The target was the spore protease YyaC from Lachnospiraceae, possibly a single domain of it, and the starting design was a 68-residue minibinder.

Target: MNTYLWLDCENETASATLNRELCRMLSSPRFRKRHGRYPVIFLCIGTPKIPGDCLGPCLGSLLSKYTDFCVMGTLSAPVHAGNLKKIKARLRRDFPHSIIIAIDAAIGTAGQMGYITLRRGPLKPGLGLGKKLPPIGHIQITGVFQEMYGSHAQKQMENYCLCLFKGLSSLFTADL

Starting design: MSFFTRSRSKRANKSPEEIEDDAKKDIKLIVSILFNGGSRDDIIRLLRAFGLDGDDENVERLLRALRR

The binder laid its first helix across a largely helical face of the target. Binder I27, I30, V31, L34 and F35 met a mostly nonpolar strip including target C54, C58, L62, M157 and L162, while binder E20 and D26 formed salt bridges with target K166 and K65. All structures and binding effects here were computed from models, not measured. Each candidate was built from the incumbent, the best design so far, and compared with it. Mutations always refer to the binder.

## Candidate 1

The mutations were E20→R, I27→H, N36→R and L66→Y. E20 had paired with target K166, I27 had packed against target L62, E158, C161 and L162, N36 had hydrogen-bonded to target Q154, and binder L66 had grazed the surface.

The candidate scored far below the incumbent, and the model could not place it reliably. A polar histidine in the greasy site at 27 was one plausible cause.

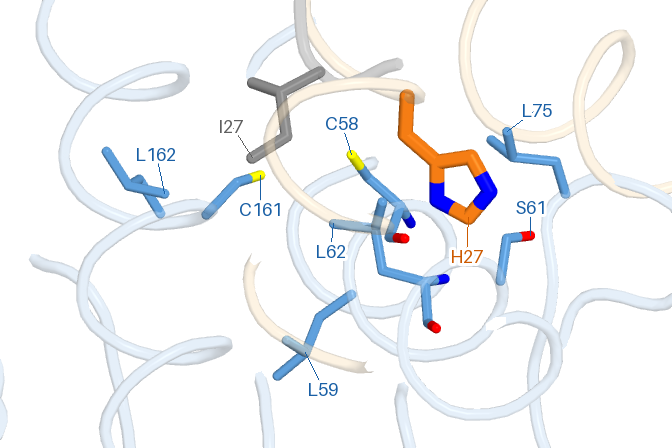
I27→H near target L62, C161 and L162, overlaid on the earlier pose, with the old side chain gray, the new one orange and target residues blue. Dashes in these pictures mark polar contacts in a single prediction; the text goes by what most predictions agree on, which may be fewer bonds.

## Candidate 2

This candidate combined D26→E, F35→L, A49→G and R67→I. D26 had bonded to target K65 and Y66, and F35 had covered target P51, Y149, A153, Q154 and M157. A49's backbone had bonded to target K65, while R67 had been peripheral.

The set was predicted to weaken binding. E26 and G49 kept their bonds, but the binder shifted, E20 lost its salt bridge, and L35 reached only target Q154. Leaving target P51 uncovered may have contributed.

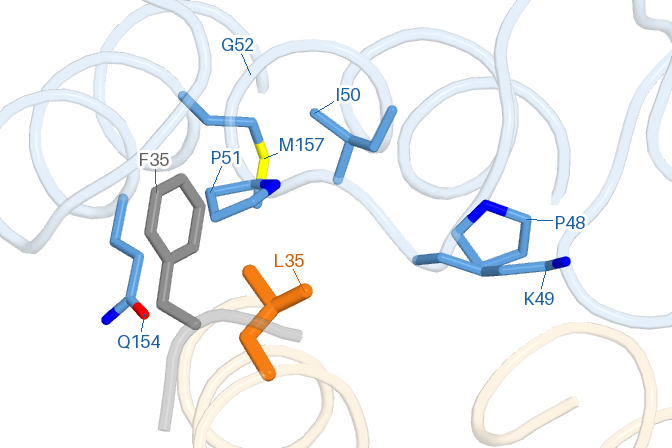
F35→L beside target P51, Q154 and M157.

## Candidate 3

D26→E was tried with T5→V and L62→F. T5, in the opening loop, had lacked a stable contact, and binder L62, in the third helix, had rested on target L75.

The score hardly moved. E26 preserved the bonds to target K65 and Y66, suggesting that either acidic side chain could serve. V5 gained a backbone hydrogen bond with target V71, while F62 lost touch with the target.

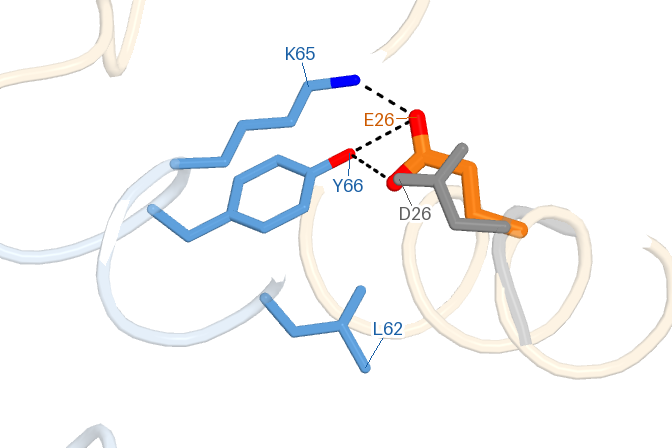
D26→E with target L62, K65 and Y66.

## Candidate 4

K10→W and R11→S changed loop residues with no lasting contacts, and E20→Q neutralized the partner of target K166.

Predicted binding was about unchanged. W10 lay against target K65, S11 brushed target Y66, and Q20 still packed on target K166. The salt bridge at 20 therefore seemed dispensable.

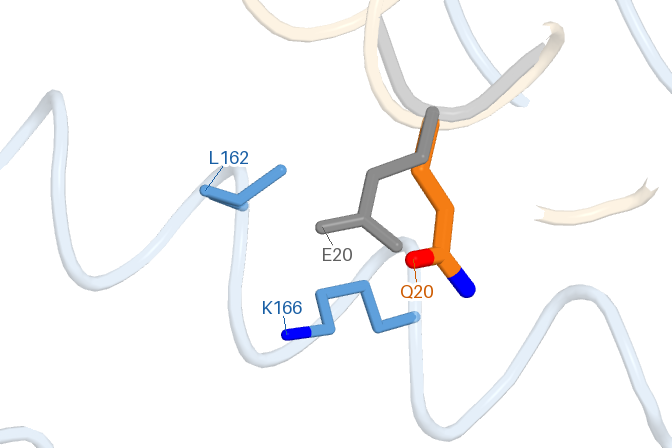
E20→Q near target L162 and K166.

## Candidate 5

The mutations were A23→L, I30→R, S32→L and R67→M. A23 had sat against target F165 and I30 against target C58 and L75, with the other two at the fringe.

Together they were expected to hurt badly, and no dependable pose emerged. Arginine may have forced a charge into a nonpolar site, or leucine may have crowded the space alanine had filled.

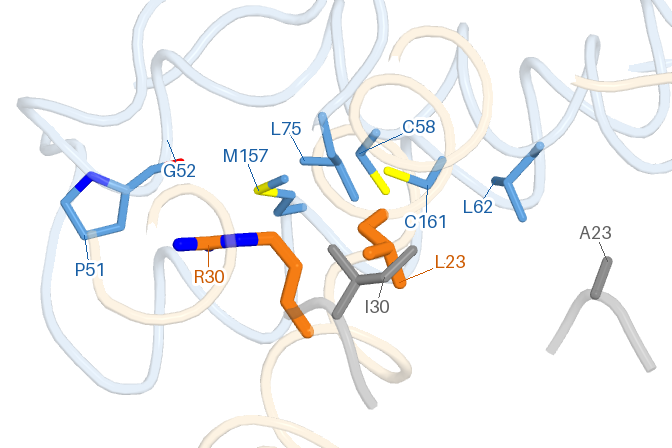
I30→R and A23→L, overlaid on the earlier pose, near target C58, L62, L75 and C161.

## Candidate 6

Next came R11→F, E20→I, L34→V and L66→I. R11 had been free of the target, E20 had paired with target K166, L34 had touched target C54 and M157, and binder L66 had skimmed target P48 and L75.

This candidate scored above the incumbent and replaced it, carrying all four mutations forward. In a shifted pose, F11 packed on target K65 and Y66, I20 on F165 and K166, V34 on P51 and C54, and I66 on P48. Added nonpolar contact, including against lysine's carbon chain, probably helped, though no single mutation could be credited.

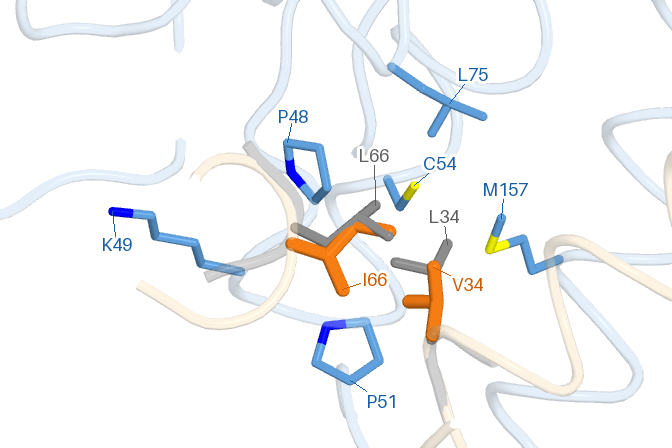
L34→V and L66→I with target P48, P51, C54 and M157.

## Candidate 7

R6→P, P16→R and D53→E altered peripheral positions, of which only R6 had even brushed the target, at K65.

The result was level with the incumbent. R16 hydrogen-bonded to target S169 and the backbone of K166, but I20 slipped off target F165, perhaps offsetting the gain.

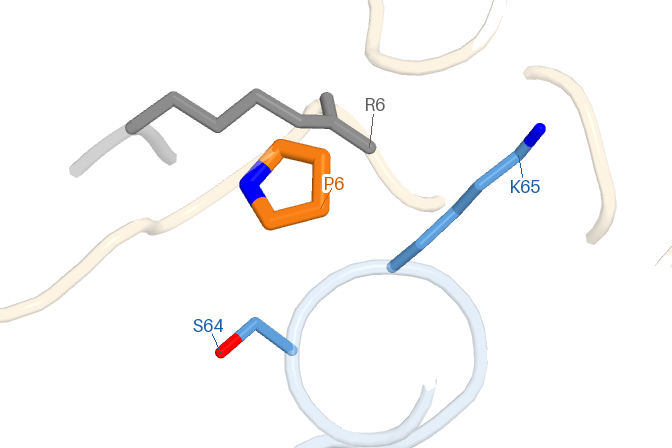
R6→P near target S64 and K65, with the old binder overlaid on the new pose.

## Candidate 8

This set was I19→R, F35→M, R64→M and R68→Y. I19 had packed on target Y66 and F165, F35 had covered the patch around target P51, and both arginines had grazed target K49.

No real change in binding was predicted. The pose moved, with R19 bonding to the backbone of target Y66 and Y68 forming a backbone bond to target K49. M35 packed on target P51, C54 and Q154, so flexible methionine apparently could fill part of the ring's role.

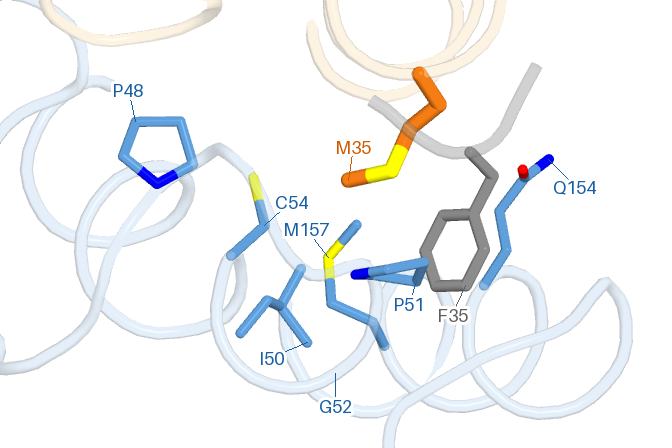
F35→M among target P51, C54, Q154 and M157.

## Candidate 9

D22→R, A23→E and F50→W were introduced together. D22 had touched target Y66, A23 had nestled against target Y66 and F165, and F50, in the second helix, had packed on target S61, L62 and K65.

The score fell far below the incumbent's, with no trustworthy pose. Both candidates that enlarged A23 had now fared this way, hinting at limited room, although each carried other disruptive possibilities, here a charge reversal and a bulkier ring.

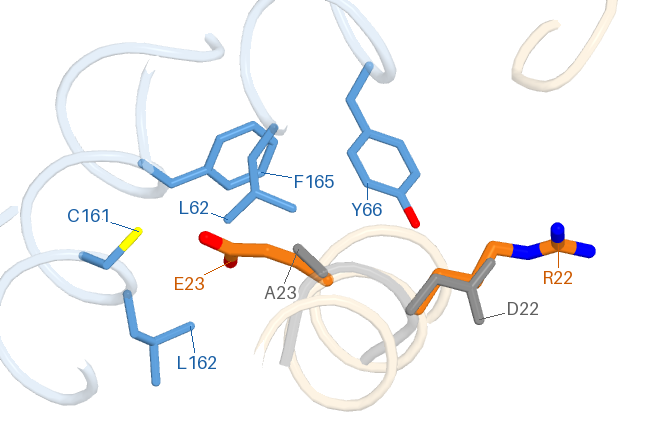
A23→E and D22→R near target L62, Y66 and F165.

## Candidate 10

T5→Q, K24→Q and A49→Q placed glutamine at three sites. T5 had made no firm contact, K24 had leaned on target L162, and A49's backbone had bonded to target K65.

The trio was expected to hurt. Yet Q24 and Q49 kept those interactions and Q5 merely brushed target D68, so the contacts did not explain the loss.

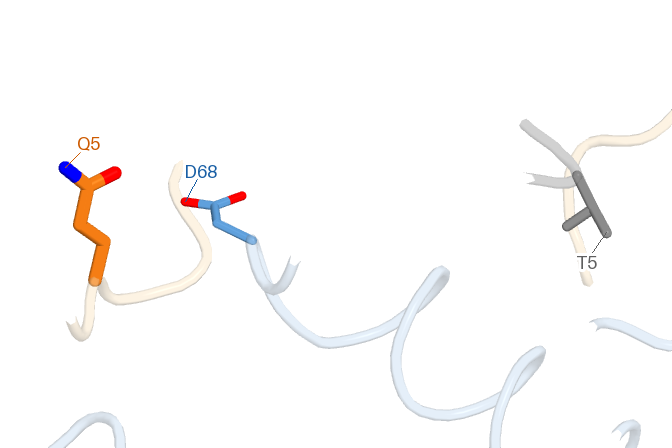
T5→Q beside target D68, with the old binder overlaid on the new pose.

## Candidate 11

The mutations were I27→L, V31→I, F35→P and L46→D. I27 and V31 had occupied the central strip, V31 meeting target Q154, M157 and E158. F35 had covered the P51 patch of the target, and L46 had just reached target L75.

Binding was predicted to weaken sharply. L27 and I31 stayed packed, but P35 barely reached target Q154, D46 made no stable contact, and the shifted binder lost packing at I30 and V34. Proline, which disrupts helices and covers little surface, was a likely contributor.

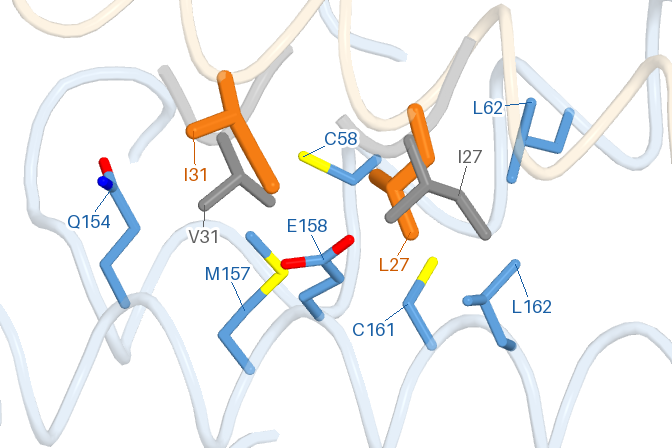
I27→L and V31→I against target C58, L62, M157, E158 and L162.

## Candidate 12

F3→Q, F4→Y, N36→V and R68→H changed the margins. Neither phenylalanine had held a contact, while N36 had grazed target Q154 and R68 target K49.

The candidate scored much like the incumbent. Of the new side chains, only V36 touched the target, and lightly, which probably explained the indifference.

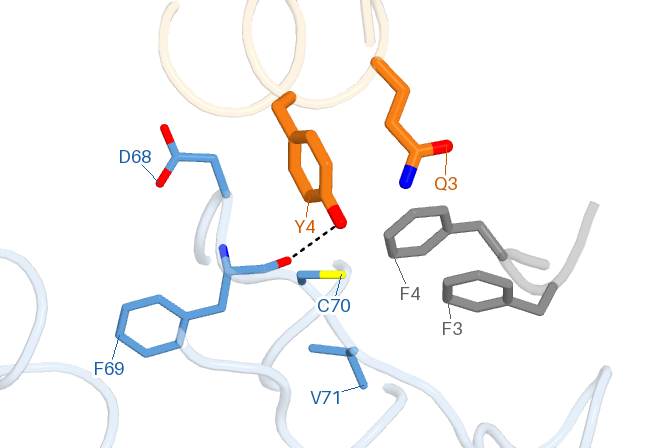
F4→Y and F3→Q near target D68, F69 and V71, with the old binder overlaid on the new pose.

## Candidate 13

F4→Y was joined by F35→Q, in the P51 patch of the target, and A65→I. Binder A65, in the third helix, had only skimmed target P48, K49 and L75.

These were expected neither to help nor to hurt. Q35 packed on target P51 and Q154 and bonded to the backbone of P48, while I65 reached target P48, S76 and P78. The pose shifted and V34 lost its packing, so gains and losses may have cancelled.

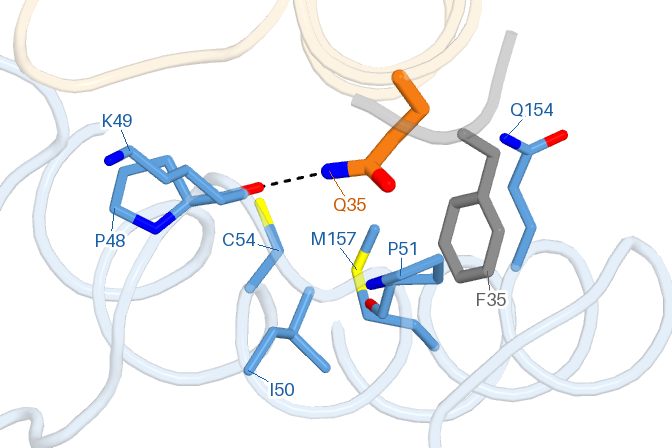
F35→Q with target P48, P51 and Q154.

## Candidate 14

This candidate carried R8→K, I30→V and A65→L. R8 had brushed target T67 and D68, I30 had packed on target C58 and L75, and binder A65 had made only glancing contacts.

The combination was predicted to strengthen binding, and all three mutations passed into the new incumbent. K8 made no stable contact, V30 kept both partners, L65 packed on target S76 and P78, and F50 gained target L75. Extending the packing without displacing the main helix may have been the advantage, though no mutation was tested alone.

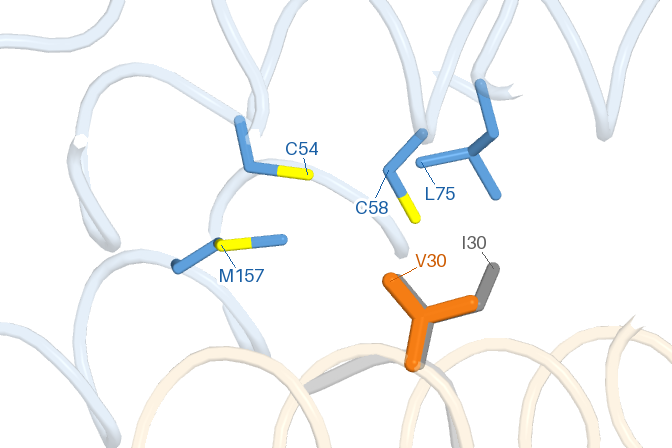
I30→V among target C54, C58, L75 and M157.

## Candidate 15

M1→V, K24→E and V34→K came next. M1 had been unengaged, K24 had rested on target L162, and V34 had packed on target P51 and C54.

The candidate scored far below the incumbent. E24 kept its contact, but K34 turned to target P48, packing there and bonding to its backbone. As the binder shifted, V31 lost target M157, and F35 lost target Y149 and A153. A long, charged residue probably fitted poorly at 34, although reversing the charge at 24 could also have mattered.

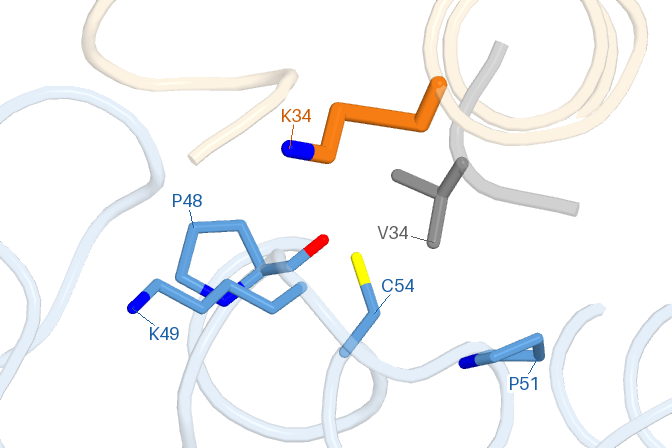
V34→K near target P48, K49, P51 and C54.

## Candidate 16

The mutations were I20→F, D26→Q and F35→Q. I20 had packed on target F165 and K166, D26 had bonded to target K65 and Y66, and F35 had covered the patch around target P51.

The set was expected to hurt. F20 kept its partners and Q35 held target P51 and Q154, but the pose moved. Q26 retained the hydrogen bond to target Y66 and lost the salt bridge to K65. Since candidate 13 had tolerated F35→Q, that missing charge was a reasonable suspect.

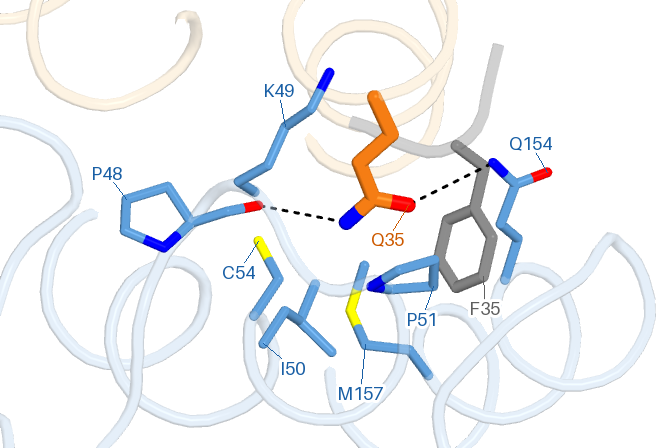
F35→Q beside target P51, C54, Q154 and M157.

## The resulting design

Candidate 14 was the best overall. It scored above the start, with a confidently predicted interface, and carried R8→K, R11→F, E20→I, I30→V, L34→V, A65→L and L66→I.

Final design: MSFFTRSKSKFANKSPEEIIDDAKKDIKLVVSIVFNGGSRDDIIRLLRAFGLDGDDENVERLLRLIRR

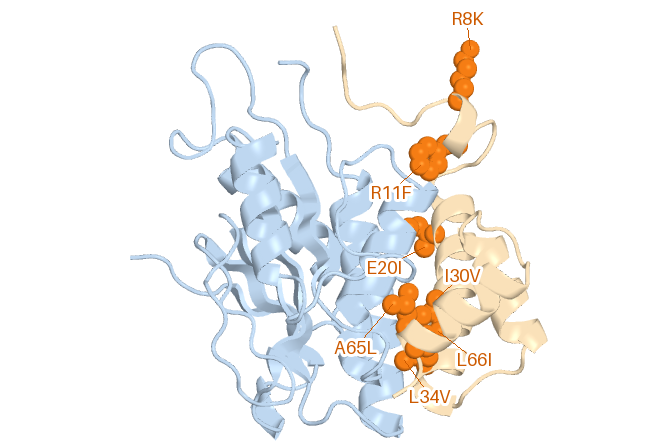
The final complex, with the target pale blue, the binder pale orange and side chains that differ from the start as orange spheres.

## What this target wants

The predictions favored a nonpolar face on the binder's first helix: I27 against target L62 and L162, V30 against C58 and L75, V31 against M157, and V34 against P51 and C54. Phenylalanine at binder 35 covered the most target surface, although methionine and glutamine were tolerated in some combinations. The models also favored a small residue at binder 23 and an acidic one at 26, facing target K65 and Y66.

Around that core, the higher-scoring designs kept binder F50 on target L62 and added nonpolar contacts, with binder F11 on target Y66, I20 on F165 and L65 on P78. Changes confined to the margins, and extra hydrogen bonds there, brought no predicted gain. Since mutations always came in groups, the cautions remain inferences, but the predictions favored avoiding charged or polar residues at binder 27, 30 and 34, bulk at 23, and proline at 35.